Nanobody variants against a putative zinc ribbon protein

The target was a bacterial putative zinc ribbon domain-containing protein.

Target sequence: MKTCIACGMPMKAAEDFPGGDQSKDYCVYCAREDGTMQSYPEKLEGMTEFLVRTQGLDHGAAHETAVRLMSKLPAWKDMRTNA

Starting nanobody, numbered sequentially along the chain: QVQLVETGGGLVQPGGSLRLSCTASGFTIEEYRMRWVRQAPGKGLEWLSGILQMPGRTTYADSVKGRFTISRDNAKNTLYLQMNSLQPDDTAVYFCAADTKTFLGYVTGRPPKEYWGQGTQVTVSS

Folding the sequences together gives this model.
């Protein structure tokens, strides 16, 4: 079972992959509309916004949470942006 | 009390168009990943298209890209599939489905919830 390198989501079925392309190592949530993987700033902003809207966190707490979650993932571990 | 109900299926000639609707009750579709899946006679399920909870981005399987369009109306709690240039190979039962699968769902350890409609028959024939 593949796991998204950018967010850790398990990818089991076509709907989990960008455009259904199961050769990708990142998931549909971490892709742009053209199928390419989001940059670190793009993903951080998106994850922060998602946490604010879905988990009831204030923006600062959501941002800090997103940084922490992303820091351990393969796509971002070389960024030296640990929190 | 959760329910997904598909409507809009029927018989259409090759080259024709249909618009499927899927109305949800018991939950808010904007909060779910929504998708269309079909099952042709004697075949397995085929994912066609999806719309993500946030930012509402649409996705398509290559087989329907350019011919099918997924959309939603959050005020009516309804998901749509516009199908153009239909061919006999599009004949199938079409289902809408919803789930809560996200990275946060797996981070929190909660299993994703999944709901399916009953399906609507689309037949493309002369």
């Amino acid at each position: 079972m593949k796991t998204c390198i950018a967010c850790g989501m398990p990818m089991k079925a076509a709907e989990d992959f960008p455009g259904g392309d199961q050769s990708k190592d990142y998931c549909v949530y971490c892709a742009r509309e053209d199928g390419t993987m989001q940059s670190y700033p793009e993903k951080l902003e998106g994850m922060t916004e998602f946490l604010v809207r879905t988990q009831g966190l204030d923006h600062g707490a959501a941002h800090e949470t997103a940084v922490r979650l992303m820091s351990k993932l393969p796509a971002w571990k070389d960024m030296r942006t640990n929190a | 009390q959760v329910q997904l109900v598909e409507t809009g299926g029927g018989l259409v000639q090759p080259g024709g168009s249909l618009r499927l609707s899927c109305t949800a009750s018991g939950f808010t579709i904007e909060e779910y990943r929504m998708r269309w899946v079909r099952q042709a006679p004697g075949k397995g399920l085929e994912w066609l298209s999806g719309i993500l909870q946030m930012p509402g981005r649409t996705t398509y399987a290559d087989s329907v890209k350019g011919r099918f369009t997924i959309s939603r109306d959050n005020a009516k709690n309804t998901l749509y599939l516009q199908m153009n240039s239909l061919q006999p190979d599009d004949t199938a039962v079409y289902f809408c489905a919803a789930d809560t699968k996200t990275f946060l769902g797996y981070v929190t350890g909660r299993p994703p919830k999944e709901y399916w409609g009953q399906g609507t028959q689309v037949t493309v024939s002369s």

Every structure and every change in binding here was predicted by computation, and none was measured.

The first variant, K101T in CDR3, was strongly disfavored by the calculation against the starting design, our initial reference. The lysine had lain against target M9, formed a salt bridge with D16 and hydrogen-bonded to the backbone of P10. Threonine has neither its reach nor its charge, which may be why no reliable complex emerged.

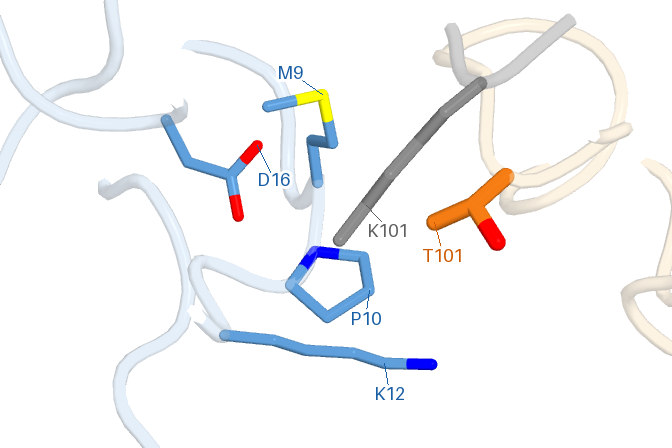
K101T near target M9, P10, K12 and D16, with the old side chain gray, the new one orange and target residues blue. Dashes in these pictures mark polar contacts in a single prediction; only those that persist from model to model count as bonds in the text.

R35H, in CDR1, was predicted to weaken binding. Histidine still touched target E15, but the arginine's salt bridge was gone, and binder D99 now sat near that glutamate, probably adding repulsion.

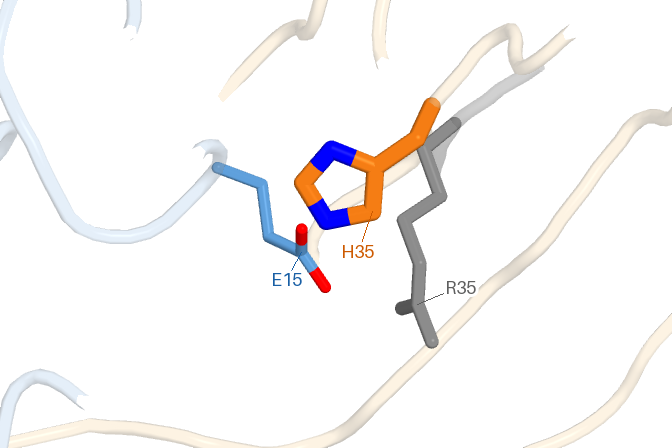
R35H beside target E15.

For K101L, the predicted effect was strongly negative. Leucine offers a hydrocarbon surface, as the lysine's stem did, but cannot pair with target D16. The binding mode became uncertain, suggesting that the charged tip mattered.

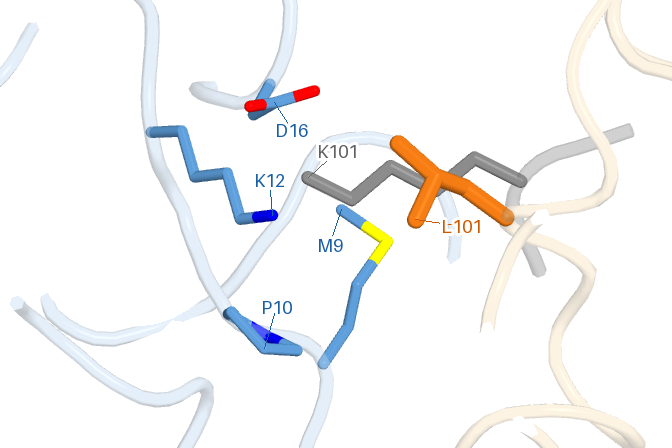
K101L near target M9, P10, K12 and D16.

R57I/F103Y/V107I was expected to be a much weaker binder. In the reference, R57 in CDR2 hydrogen-bonded to the target backbone at V28 and A31, while in CDR3, F103 nestled against target C7, M47 and F50, and V107 grazed target L69. The variant could not be placed reliably, and no single substitution could be blamed.

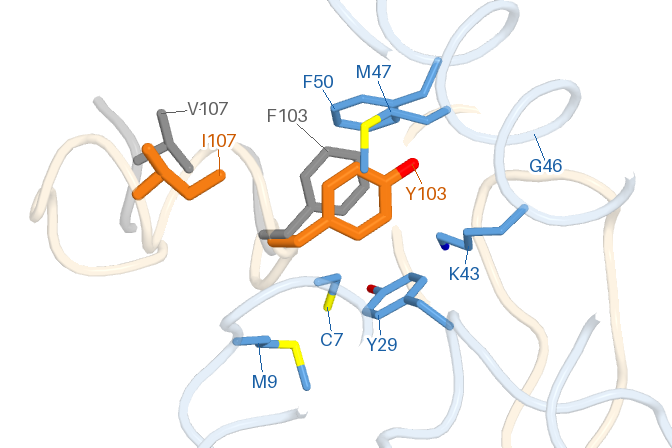
F103Y and V107I, with target residues including C7, M47 and F50.

The calculation also strongly disfavored L52Y/R57L/T102F. Binder L52 had rested on target V28 and Y29, and binder T102 on target F50. Larger rings may have crowded those sites while leucine gave up the arginine's hydrogen bonds, but there was no dependable structure to check.

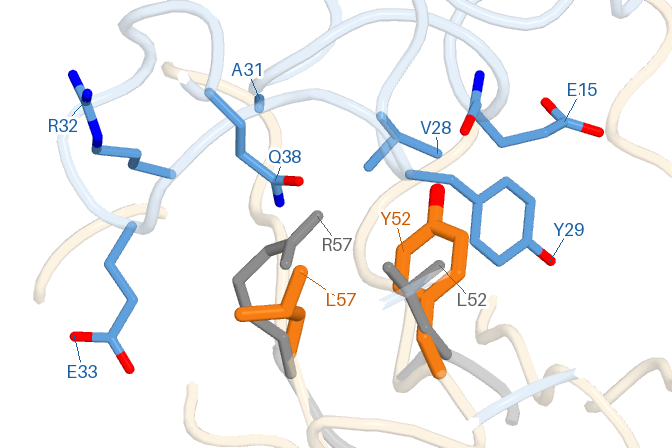
R57L and L52Y overlaid on the reference pose, near target V28, Y29, A31 and E33.

R57W alone was predicted to weaken binding greatly. Arginine can donate hydrogen bonds to several backbone carbonyls, and here it also lay against acidic target E33. Tryptophan presumably could not reproduce that arrangement, and the complex was left poorly defined.

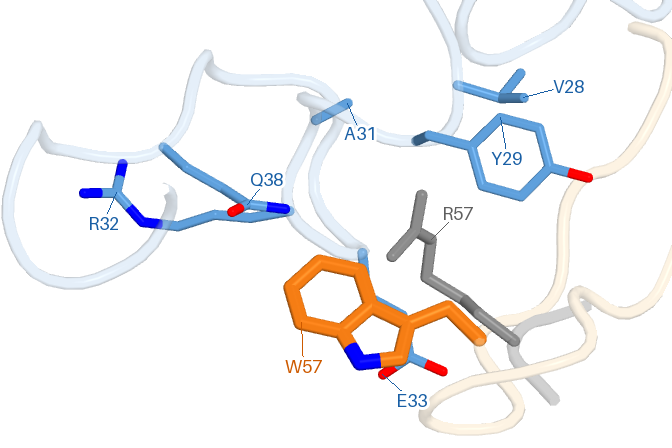
R57W near target V28, A31 and E33.

Back in CDR1, R35Y had a negative predicted effect. No trustworthy pose was found, but tyrosine, like histidine, lacks arginine's persistent positive charge, so both results pointed to the salt bridge with target E15.

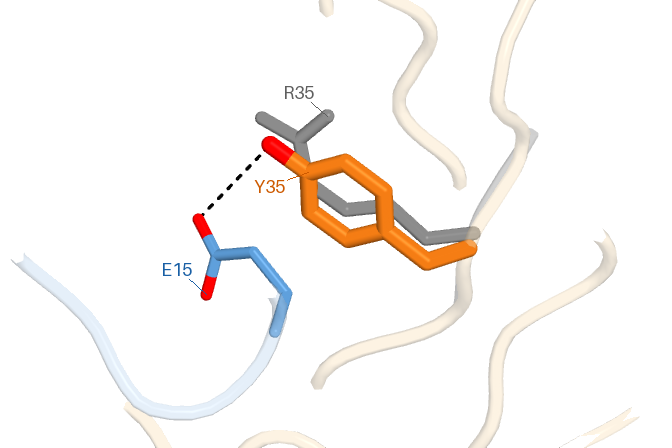
R35Y beside target E15.

G105E, in CDR3, was predicted to strengthen binding. Glycine had made no lasting contact, whereas glutamate leaned on target P10 and formed a salt bridge with K12. Nearby, binder F103 gained target L51, and binder Y106 gained target G8 and L73, so the benefit may have involved the whole loop. This variant became the reference.

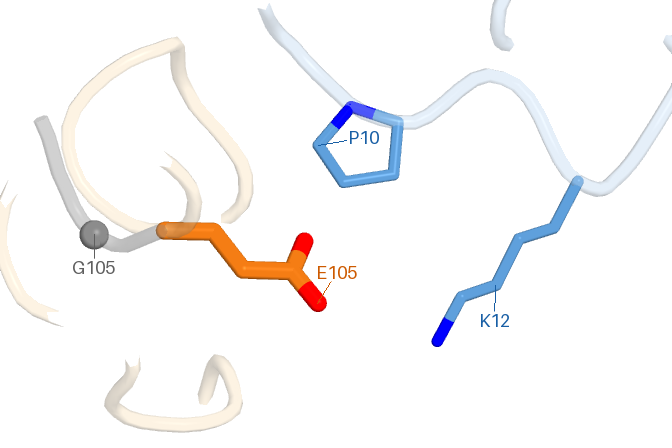
G105E near target P10 and K12.

V107I left predicted binding essentially unchanged. Either side chain touched target L69, and the extra carbon apparently added little. The reference kept valine.

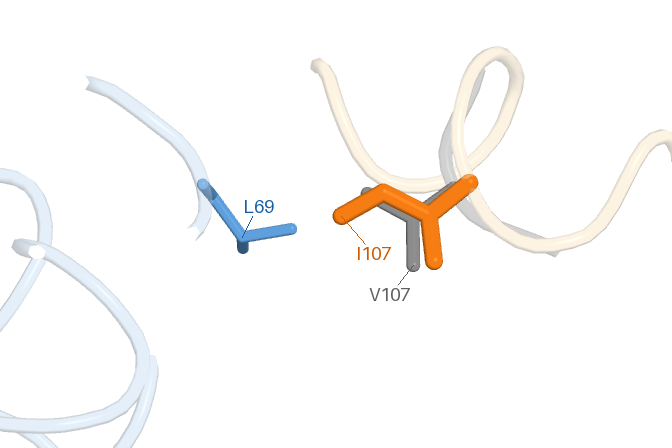
V107I beside target L69.

F103P was heavily disfavored by the calculation. Proline retained target C7 and picked up Y29, but lost M47, F50 and L51, and binder E105 lost its salt bridge too. This hydrophobic patch seemed to need a large side chain, and proline's constrained backbone may also have reshaped the loop.

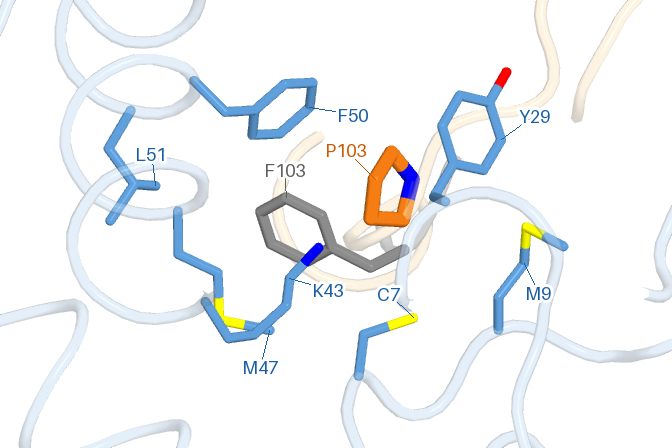
F103P among target C7, Y29, M47, F50 and L51.

With V107D, the nanobody was expected to be a weaker binder. Aspartate let go of target L69, and binder E105 parted from target P10 and K12. Since isoleucine had been tolerated, the likely trouble was a charge facing a nonpolar surface.

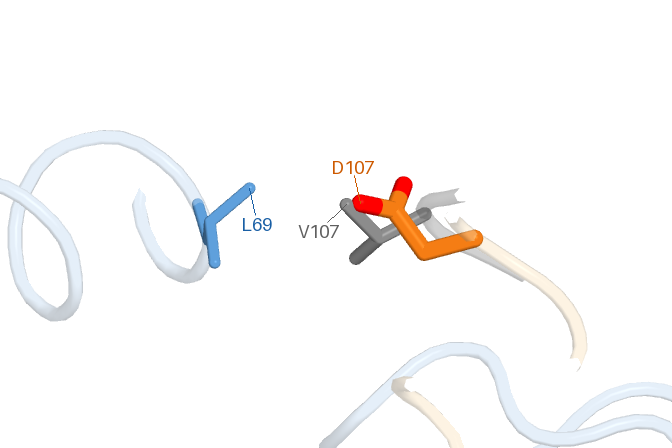
V107D near target L69.

M54F/E105T/Y106N was favored by the calculation. In CDR2, phenylalanine kept the methionine's contact with target R53 and added E49. In CDR3, threonine stayed on target P10 without the salt bridge to K12, while asparagine traded the tyrosine's packing against target G8 and L73 for a hydrogen bond to the G8 backbone and contact with P10. The gains apparently outweighed the losses, though no one substitution could take the credit. All three entered the reference.

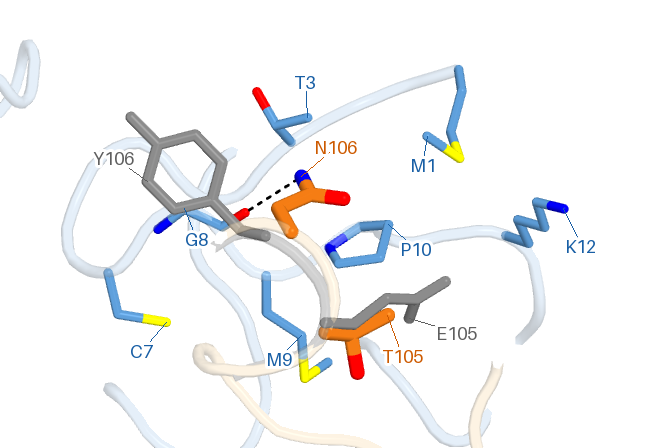
Y106N and E105T near target G8, P10 and K12.

The predicted effect of T102N/T105S/N106Y was negative. Binder N102 touched target Y29 as well as F50, but serine fell away from target P10, and tyrosine lacked the hydrogen bond to target G8. Binder Q53 also lost its hydrogen bond to target Y29. New packing elsewhere seemingly did not compensate.

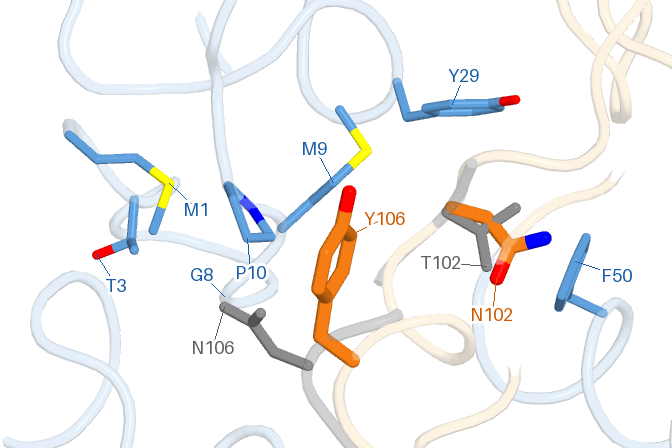
T102N and N106Y near target G8, P10, Y29 and F50.

R33Y/L52V/R57T was predicted to weaken binding sharply. R33, in CDR1, had paired with target D16 and hydrogen-bonded to the E15 backbone. Removing it along with binder R57 plausibly cost two polar anchors, and no convincing complex remained in which to judge the valine.

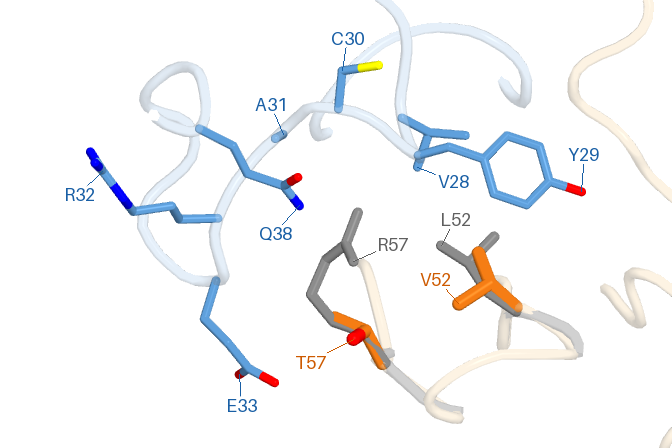
R57T and L52V overlaid on the reference pose, near target V28, Y29, A31 and E33.

R33H/K101I/F103D was likewise expected to be a far weaker binder. It removed both positive partners of target D16 and put an acid where phenylalanine had met the hydrophobic patch. Any of these could have hurt, and the variant's placement was uncertain.

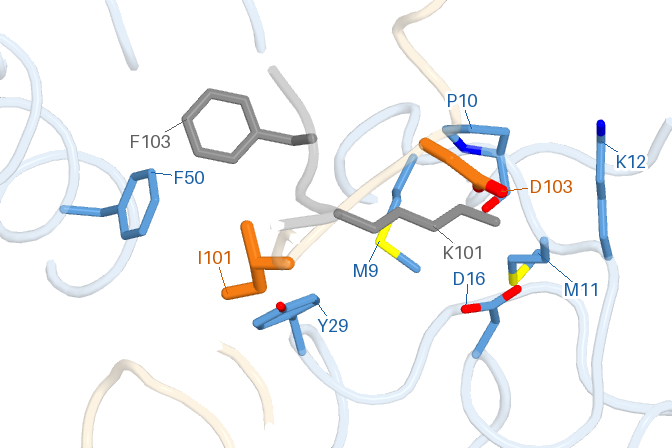
K101I and F103D overlaid on the reference pose, near target M9, D16, Y29 and F50.

The calculation disfavored L52V/Q53L/T58R, all in CDR2. Valine preserved the contacts with target V28 and Y29. Leucine touched target Y29 and F50 but could not make the glutamine's hydrogen bond to Y29, and arginine found no steady partner where threonine had brushed target E33. The missing hydrogen bond was a plausible cause, though it was not tested alone.

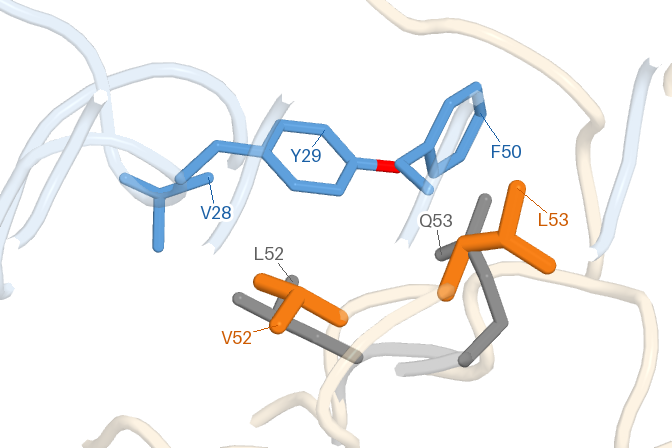
L52V and Q53L near target V28, Y29 and F50.

The predicted effect of L52I was neutral. Isoleucine covered target V28 and Y29 as leucine had, and a new contact between binder F54 and target F50 brought no clear benefit. Leucine stayed in the reference.

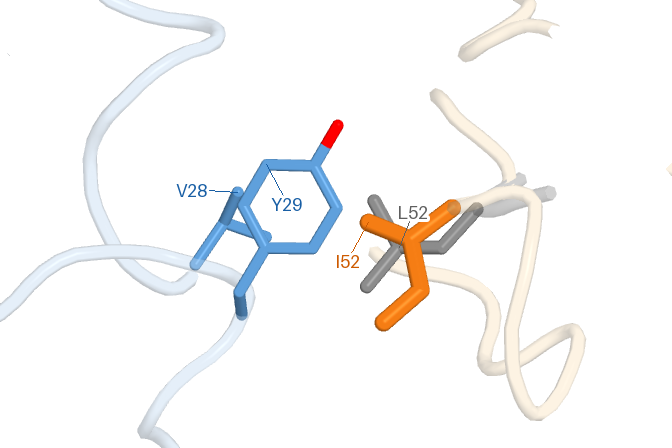
L52I beside target V28 and Y29.

P55S, also in CDR2, had a positive predicted effect. Neither proline nor serine consistently touched the target, so direct contacts did not explain it. The neighboring F54, however, gained target F50 and T54, and perhaps removing the rigid proline let that ring settle more closely. The substitution joined the reference.

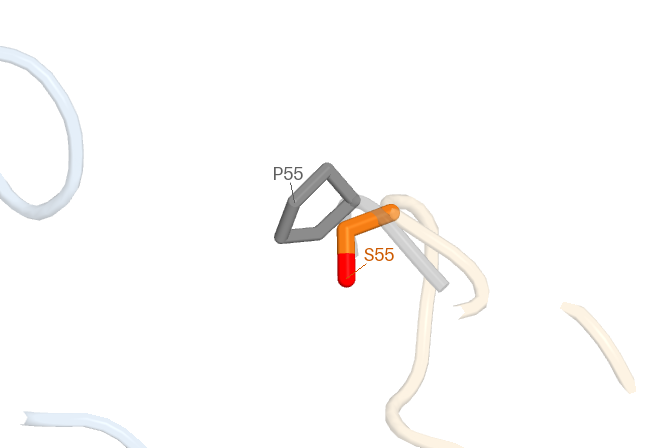
P55S, with no target residue close enough to be drawn.

K101G was predicted to weaken binding severely. Glycine left no side chain to lie along target M9 and P10 or reach D16, and, as with threonine and leucine, no credible bound arrangement was found.

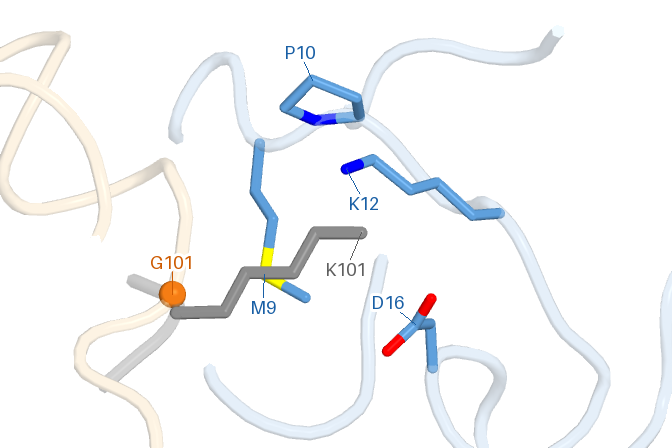
K101G near target M9, P10, K12 and D16.

The best design overall carried M54F/P55S/G105T/Y106N relative to the start. It was expected to be a much stronger binder, and its interface was modelled with confidence.

Final sequence: QVQLVETGGGLVQPGGSLRLSCTASGFTIEEYRMRWVRQAPGKGLEWLSGILQFSGRTTYADSVKGRFTISRDNAKNTLYLQMNSLQPDDTAVYFCAADTKTFLTNVTGRPPKEYWGQGTQVTVSS

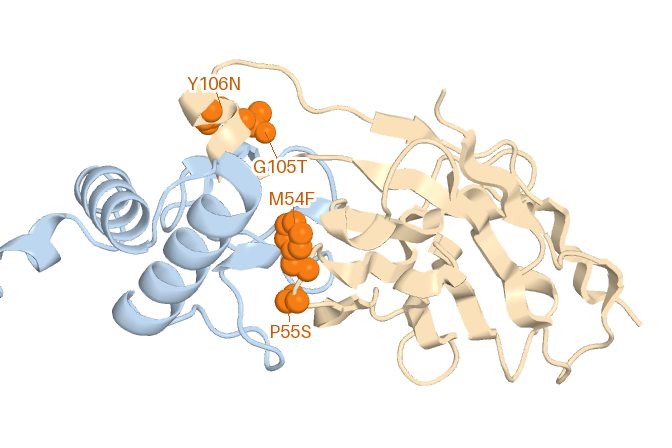
The final complex, with the target pale blue, the binder pale orange and side chains that differ from the start as orange spheres.

So what did this target want from a binder? The predictions favored long, positive side chains facing its acidic pair, with binder R35 on target E15, and binder R33 and K101 on target D16. They also favored binder R57 against the target backbone around V28 to A31, and the large hydrophobic ring of binder F103 against target C7, M47, F50, L51 and L69. Single substitutions supported each of these except R33, which was only changed in combination.

Around that core, the calculation accepted leucine or isoleucine at binder position 52, and valine or isoleucine at 107. It preferred serine to proline at 55 and, as a group, an aromatic F54, a compact T105 and a hydrogen-bonding N106, while variants that lost the bond from binder Q53 to target Y29 fared worse. By these predictions, the things to avoid were stripping the positive anchors of their charge, replacing F103 with proline, and putting an acid opposite target L69.